The surface that the binder covered was a small patch of helix and adjoining loop, where aliphatic side chains and a tyrosine lay beside a glutamate and a stretch of accessible backbone. It belonged to a putative ModE-family transcriptional regulator from Bacillota, and the sequence used may represent one domain of that protein. The binder was a nanobody (VHH) of 113 residues.

Target sequence: MKLESRFWIVQNGEKVFGRGPCILLKTIDRFGSLNKAAKELDMSYSKAWSIINRAERALGYSFLERETGGIDGGGSYLTVEGKAIVKAYEGFCKEAEESVEEIFKKYFKDI

Starting nanobody sequence: DVQLQASGGGSVQAGGSLRLSCVASQNIFSIASSGWYRQVPGSQRERVALIVLTYADYAGSVEGRFTISRDNAKNSIYLQMNNLKPEDSAVYYCRARHGRDYWGQGTQVTVSS

Structure prediction before any mutation:
């Protein structure tokens, strides 16, 4: 028997960060493009933009830096702040999941 | 409104150390993207170090020599600068970003060879 858990951050009753936004940011950094990341994750561009913008407004700094167009066109990549939130969220989830797994085994060890 | 006060600059020989301090008038560094920038006359202000959540990032030219830290109880951030070089000479500014930018007035660092 296996426990699955999920953690997300809420401000004023609204989800502002979590696993989905974290994966989106990592995918943007990998592909260099919000549009390509949205396609990879099977979501609309406007949904992806809304997810990022909501998180940025809540935290008070930007997660993406746009590269202005050139020969290869423009792109997007993570700011230091964007890298920081991804690292913090992943580190938190790892530690939290380990802790809740220990609690789960305590109460469900014989099933 | 948030006010930032930078201090700790001075003159030092190459290879020496300095510790910069930036005190905020209210608790901002716990929620801000905070850091140190420096400027040489005639040049753009450049990022030296940032601290965001539990993550610190450094310019390549100072990595391994400078350490940024934060003390939320004192409403302060610090920059420990070791093994200083003449090219580190600049005015150092602290910044906090949360919705908008708040800048300190700067503190001069001068490194002589």
């Amino acid at each position: 028997m296996k426990l699955e858990s999920r953690f997300w951050i809420v401000q004023n009753g609204e989800k502002v960060f979590g696993r989905g936004p974290c994966i989106l940011l990592k995918t943007i950094d990998r592909f260099g493009s919000l549009n390509k990341a949205a396609k990879e994750l099977d979501m609309s561009y406007s949904k992806a933009w809304s997810i990022i913008n909501r998180a940025e407004r809540a935290l008070g700094y930007s997660f993406l830096e746009r590269e202005t167009g050139g020969i290869d066109g423009g792109g997007s990549y993570l700011t230091v702040e964007g890298k920081a939130i991804v690292k913090a969220y992943e580190g938190f989830c790892k530690e939290a999941e380990e802790s809740v797994e220990e609690i789960f085994k305590k109460y469900f060890k014989d099933i | 409104d948030v006010q930032l006060q930078a201090s700790g600059g001075g003159s030092v020989q190459a290879g020496g150390s300095l510790r910069l301090s930036c005190v905020a008038s209210q608790n901002i560094f716990s929620i801000a993207s905070s850091g140190w920038y420096r400027q040489v006359p005639g040049s753009q202000r450049e990022r030296v170090a940032l601290i965001v959540l539990t993550y610190a990032d450094y310019a390549g030219s100072v990595e391994g020599r400078f350490t940024i830290s934060r003390d939320n109880a004192k409403n302060s951030i610090y920059l420990q600068m070791n093994n200083l070089k003449p090219e580190d000479s600049a005015v150092y500014y602290c910044r906090a970003r949360h919705g908008r930018d708040y800048w300190g007035q700067g503190t001069q660092v001068t490194v002589s060879s």

All structures and changes in binding described here came from computational prediction, and none was measured in an experiment. Residues are numbered sequentially along each chain, not by an antibody scheme.

In the starting model, the nanobody's CDR2 supplied much of the packing. Its Leu50 and Asp57 rested against target Val80, its Val52 against Tyr61, Glu81 and Ala84, its Leu53 against Ala84, Ile85 and Ala88, and its Tyr55 against Val80, Ala84 and Lys87. Ser33 of CDR1 touched target Tyr61 and hydrogen-bonded to Glu81. From CDR3, Arg95 formed a salt bridge with target Glu81, Arg97 leaned on Tyr61, and His98 and Gly99 hydrogen-bonded to the target backbone at Leu59 and Gly60, respectively. Each step mutated the parent sequence, meaning the best design so far, and was compared with it.

Step 1 made the mutation L50K in CDR2, and computed binding went down. The lysine still lay against target Val80 and formed a salt bridge with Glu81, while binder Tyr55 gained contact with target Lys83. However, binder Arg95 lost its own bridge to Glu81, and Arg97 came away from target Tyr61. The new charge seemed to replace an existing ion pair, at the price of a leucine well suited to a nonpolar neighbour.

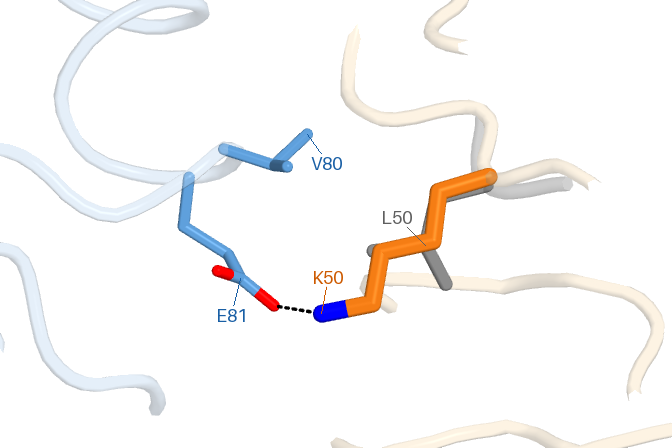
L50K is shown with the old side chain in gray, the new one in orange, and target Val80 and Glu81 in blue. Throughout, dashed lines are the polar contacts of just the one model drawn; some don't hold up in repeat predictions, and the text doesn't count them.

Step 2 combined V52Y in CDR2 with R97V in CDR3, a pair predicted to impair binding severely. Both original residues had touched target Tyr61, and the variant could not be placed reliably on the target. A tyrosine may have been too large for the valine's space, or the shorter side chain at 97 may have lost useful contact, but the two effects could not be separated.

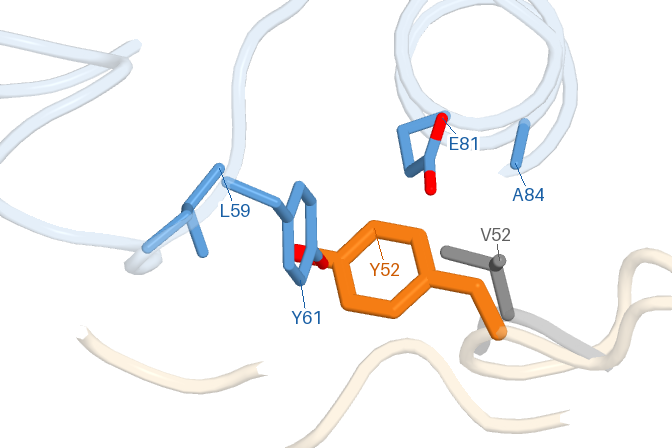
V52Y is overlaid on the earlier design's pose, beside target Leu59, Tyr61, Glu81 and Ala84.

With A32E in CDR1 and L50Y in CDR2, step 3 sent computed binding sharply down. Binder Ala32 had only grazed target Tyr61, whereas Leu50 had sat against Val80. No dependable model of the complex emerged, so the added charge, the bulky ring or both could have been responsible.

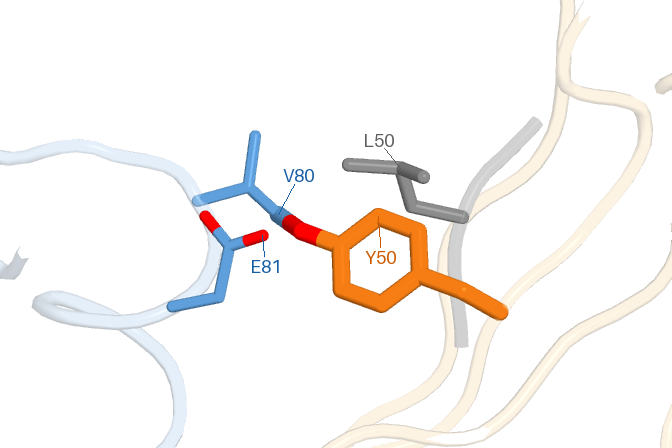
L50Y is shown with target Val80 and Glu81.

In step 4, the CDR2 mutation L53F was predicted to impair binding. Phenylalanine met the same target residues as leucine, namely Ala84, Ile85 and Ala88, and binder His98 even gained packing against target Leu59. The contacts therefore did not explain the decline. One possibility is that a branched aliphatic side chain fitted this helical surface better than a flat, rigid ring.

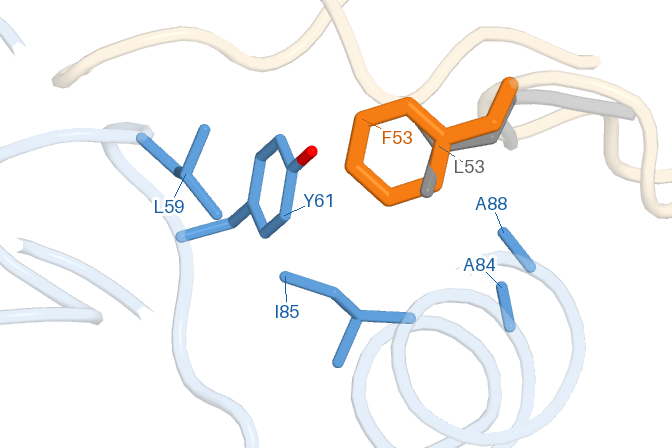
L53F is shown among target Leu59, Tyr61, Ala84, Ile85 and Ala88.

Step 5 introduced L50P alone, and computed binding fell steeply. The leucine had provided nonpolar contact with target Val80, and the proline variant had no trustworthy binding pose. Proline lacks a backbone amide hydrogen and restricts the chain's geometry, so it may have distorted the strand leading into CDR2 as well as removing that contact.

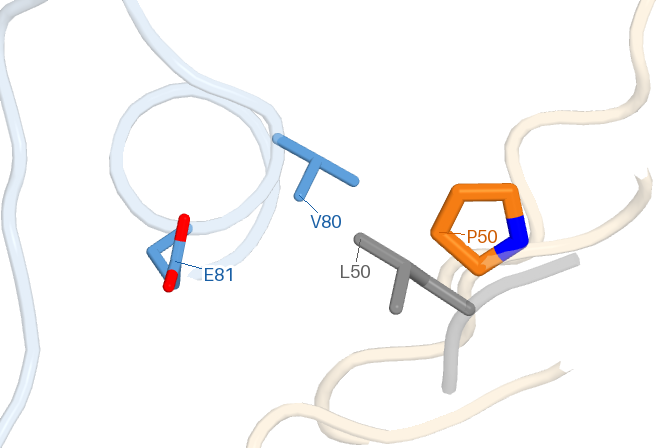
L50P appears next to target Val80 and Glu81.

Step 6 paired L50Y with L53R, both in CDR2, and was predicted to impair binding greatly. The two leucines had covered target Val80, Ala84, Ile85 and Ala88, and without them the nanobody's position became uncertain. Arginine would be an awkward partner for such a nonpolar surface, because shielding a charge from water is costly. Still, L50Y had also been present in step 3, so the arginine could not be singled out.

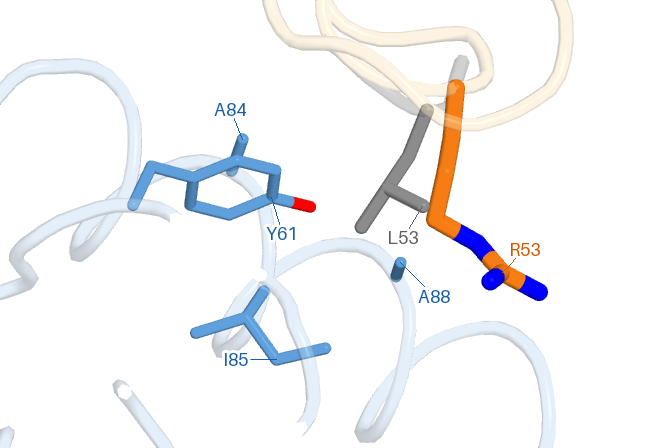
L53R is superimposed on the earlier design's pose, with target Tyr61, Ala84, Ile85 and Ala88.

After A32G in CDR1 and D57E in CDR2, the mutations of step 7, computed binding went far down. In the parent sequence, Ala32 had scarcely reached target Tyr61 and Asp57 had rested on Val80. The variant gave no reliable contacts to compare. Glycine might have loosened CDR1, or the longer glutamate might have fitted poorly, although each mutation changed a side chain by only one carbon.

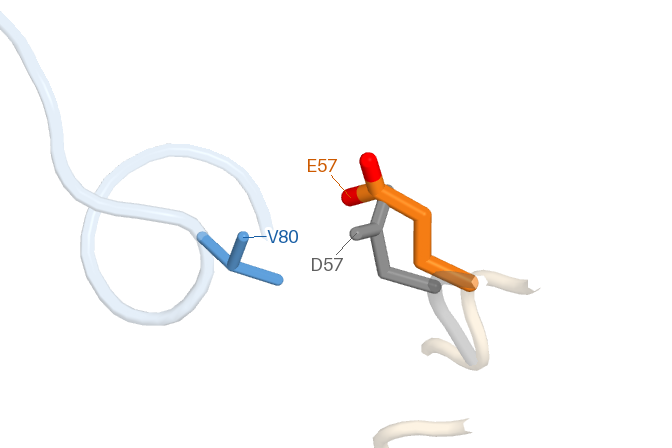
D57E is shown beside target Val80.

Step 8 made S33T in CDR1, and computed binding was essentially unchanged. Threonine kept the hydrogen bond and packing with target Glu81 but gave up the contact with Tyr61. Elsewhere, the backbone of binder Ile31 bonded to target Tyr61, binder Tyr55 reached Lys83, and binder Arg97 left Tyr61 to take over the Glu81 salt bridge from Arg95. The backbone bond between binder Gly99 and target Gly60 disappeared. Gains and losses apparently balanced around a preserved hydroxyl, and the parent sequence kept its serine.

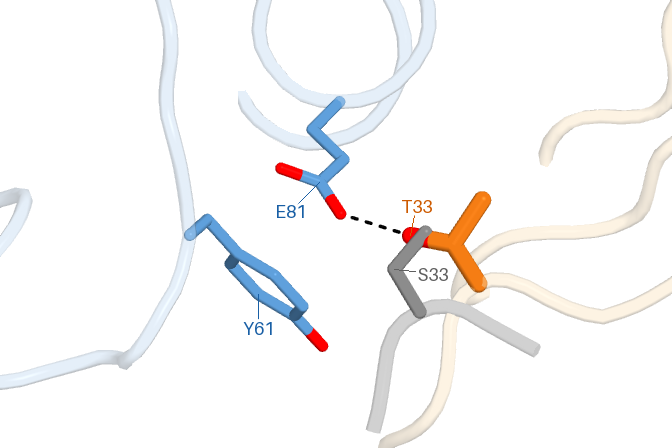
S33T is shown with target Tyr61 and Glu81.

The CDR3 mutation H98T, in step 9, lowered computed binding. Like histidine, threonine hydrogen-bonded to the backbone of target Leu59, but binder Arg95 lost its salt bridge with Glu81. That loss was an uncertain explanation, since Arg95 had also let go in step 8, where another arginine stood in. The size or shape of the histidine ring may have mattered beyond its hydrogen bond.

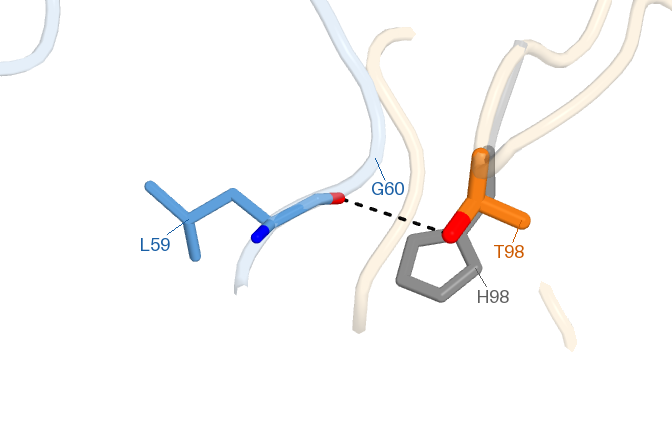
H98T appears alongside target Leu59 and Gly60.

Step 10 brought L50G and Y55R together in CDR2, and computed binding dropped a long way. Both original side chains had touched target Val80, with Tyr55 extending to Ala84 and Lys87, and the variant found no convincing placement. Glycine removed a nonpolar side chain, while arginine may have put a positive charge near the target's lysine. Either could have contributed.

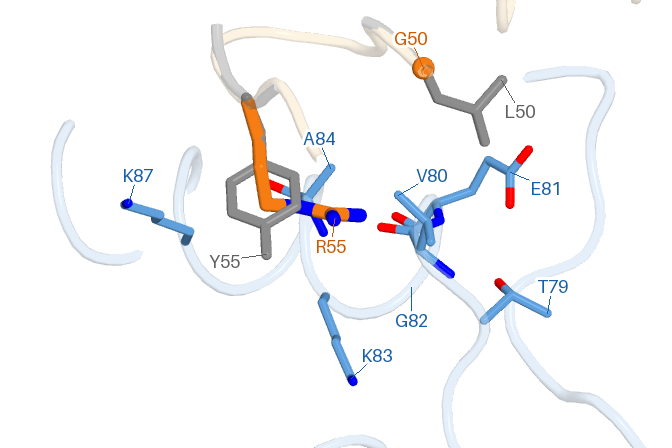
Y55R and L50G are laid onto the earlier design's pose, with target Thr79, Val80, Glu81, Gly82, Lys83, Ala84 and Lys87.

In step 11, S33Y in CDR1 and V52W in CDR2 were predicted to impair binding strongly. The serine and valine had both fitted against target Tyr61 and Glu81, and with aromatic rings in their places the complex could not be modelled with confidence. Crowding in this shared part of the interface was a plausible cause.

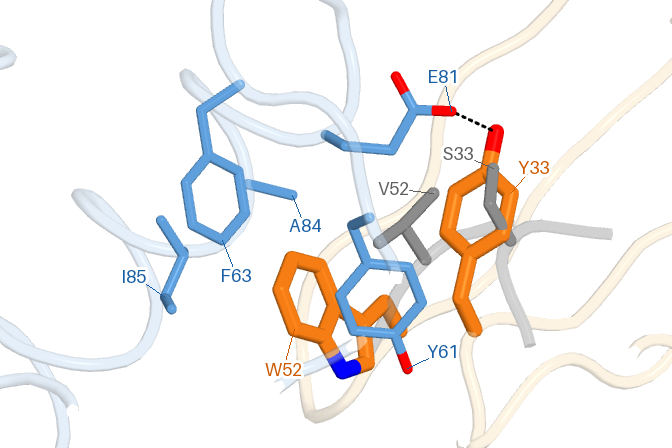
V52W and S33Y are shown among target Tyr61, Phe63, Glu81, Ala84 and Ile85.

Step 12 made S33Y by itself, and computed binding again went sharply down. No credible pose remained, so this mutation was sufficient for a large predicted loss, although the effect of V52W alone stayed unknown. Serine and threonine had both offered target Glu81 a hydroxyl close to the binder's backbone. Tyrosine carries its hydroxyl at the far end of a ring, and probably could not make that bond in the available space.

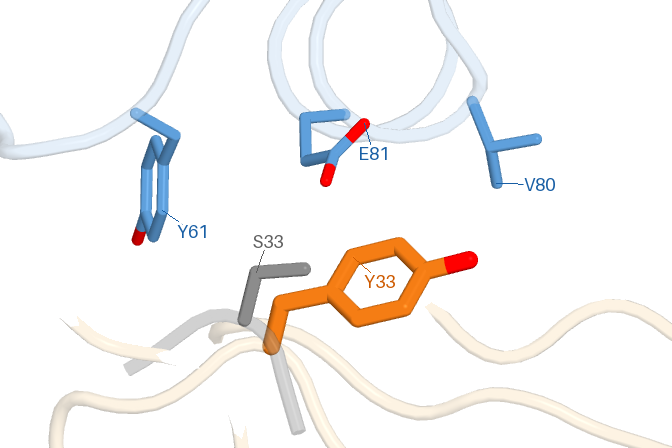
S33Y is shown with target Tyr61, Val80 and Glu81.

Step 13 introduced Y55S in CDR2, and computed binding went up. Tyrosine had spanned target Val80, Ala84 and Lys87, whereas serine touched only Ala84, and the salt bridge from binder Arg95 to Glu81 was lost as well. These reduced contacts did not account for the gain, though a smaller residue may have let CDR2 settle more comfortably against the helix. The Y55S design became the parent sequence.

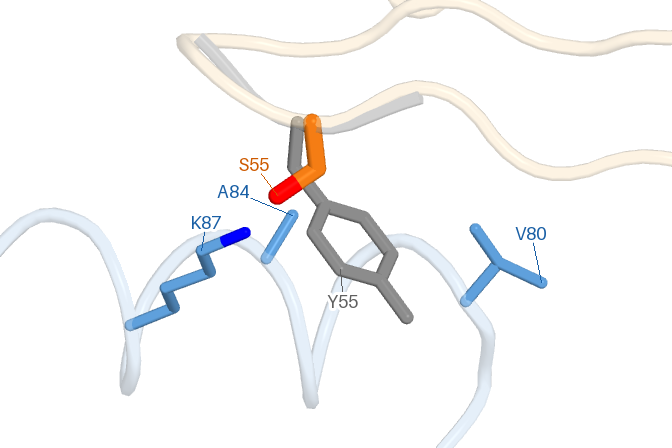
Y55S appears beside target Val80, Ala84 and Lys87.

In step 14, A32Y in CDR1 and S55F in CDR2 drove computed binding far down. Binder Ala32 had lain at the edge of target Tyr61 and Ser55 against Ala84, but the variant's placement was too uncertain to interpret. Restoring a ring at 55 may have undone the preceding gain, and the much larger residue at 32 may have disturbed CDR1. Their shares of the loss were unresolved.

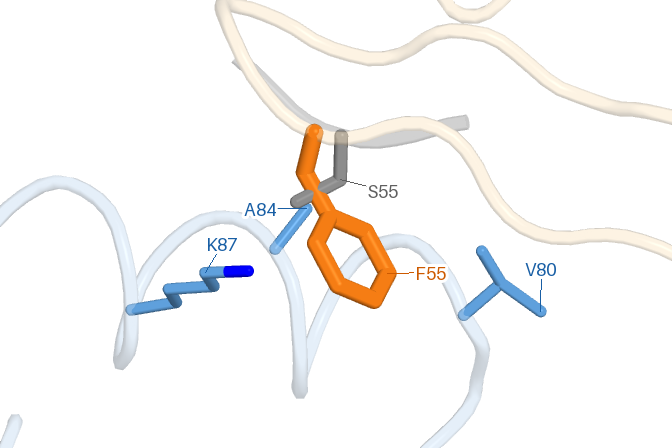
S55F is shown with target Val80, Ala84 and Lys87.

Step 15 combined D57I in CDR2 with R97Y in CDR3 and was predicted to impair binding. In this parent sequence, Arg97 only brushed target Gly60 and Tyr61. The tyrosine packed against target Tyr61 and Glu81 and hydrogen-bonded to both the backbone and side chain of Ser62. The backbone of binder Ile31 also bonded to Tyr61, and binder His98 gained contact with Gly60. In CDR2, however, Ile57 hardly reached target Val80, where aspartate had rested, and Ser55 left Ala84. The gains on one side may have come at the expense of the other, although neither mutation was tested alone.

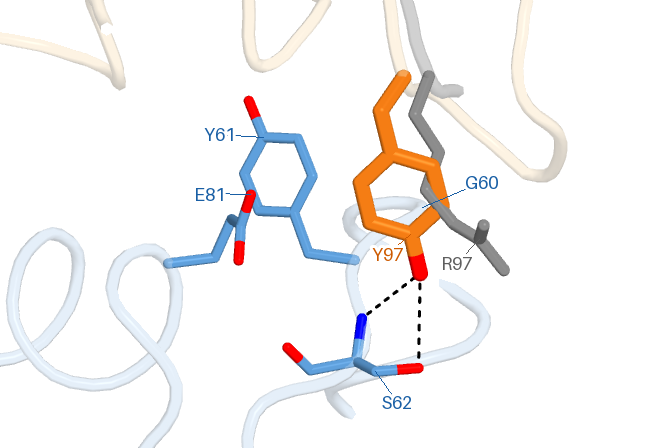
R97Y is shown among target Gly60, Tyr61, Ser62 and Glu81.

With H98G in CDR3, computed binding went down in step 16. Histidine's hydrogen bond to the backbone of target Leu59 was gone, and glycine made only glancing contact with Leu59 and Gly60. Binder Leu53 also lost its contact with target Ala84, while binder Arg97 gained a salt bridge to Glu81. Together with H98T, this suggested that the histidine helped to seat CDR3 in a way the smaller residues did not.

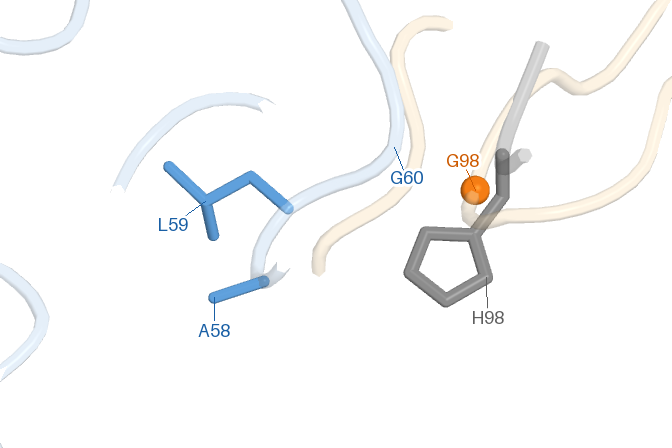
H98G appears next to target Ala58, Leu59 and Gly60.

Step 17 paired I31V in CDR1 with R97K in CDR3 and was predicted to improve binding. Valine, like isoleucine before it, only skimmed target Leu59 and Tyr61. Lysine settled against target Tyr61, which the arginine had merely brushed, while binder Val52 lost contact with Ala84. A lysine's flexible hydrocarbon chain can lie along an aromatic ring and leave its charge in water, which might explain the gain, but the credit belonged to the pair. Both mutations were kept.

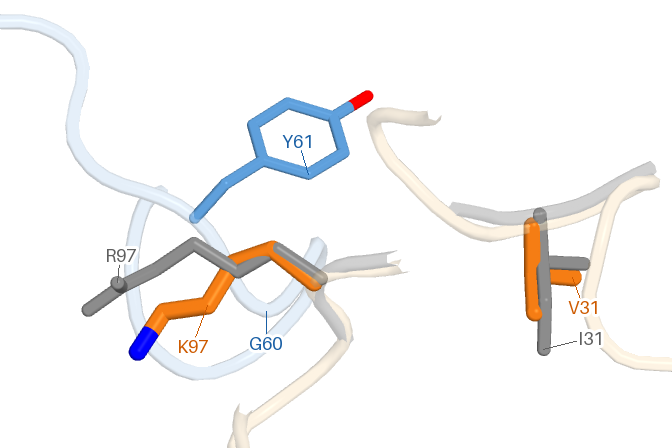
R97K and I31V are shown with target Gly60 and Tyr61.

The best design overall thus carried I31V, Y55S and R97K. Its computed binding was far better than that of the starting nanobody, and its interface was predicted with moderate confidence.

Final nanobody sequence: DVQLQASGGGSVQAGGSLRLSCVASQNIFSVASSGWYRQVPGSQRERVALIVLTSADYAGSVEGRFTISRDNAKNSIYLQMNNLKPEDSAVYYCRAKHGRDYWGQGTQVTVSS

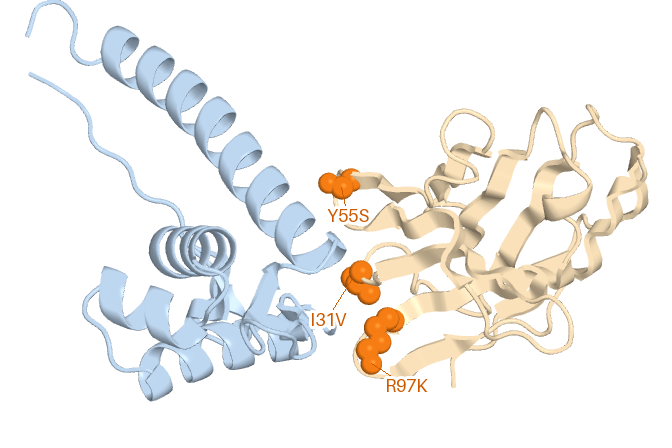
The whole final complex is shown with the target in pale blue, the binder in pale orange, and the side chains changed by I31V, Y55S and R97K as orange spheres.

Taken together, the predictions favored moderately sized aliphatic side chains against the target's helix: binder Leu50 on Val80, and binder Leu53 on Ala84, Ile85 and Ala88. Beside target Tyr61 and Glu81, they favored a small hydroxyl-bearing residue at binder position 33, either serine or threonine. Serine was preferred to tyrosine at binder position 55, and histidine to threonine or glycine at 98, where it joined Gly99 in holding the target backbone at Leu59 and Gly60. The best design also placed Lys97 against target Tyr61 and retained a compact Val52 against Tyr61 and Glu81 and Asp57 against Val80, although these positions were only ever changed in paired mutations.

The changes to avoid, by the same predictions, were lysine or proline at binder position 50, phenylalanine at 53 and tyrosine at 33. More broadly, every step that introduced an aromatic residue lowered computed binding, and additional contacts or new salt bridges were no guarantee of a gain. The modelled surface was best served by compact side chains that preserved the nonpolar packing and the hydrogen bonds to target Glu81 and the exposed backbone.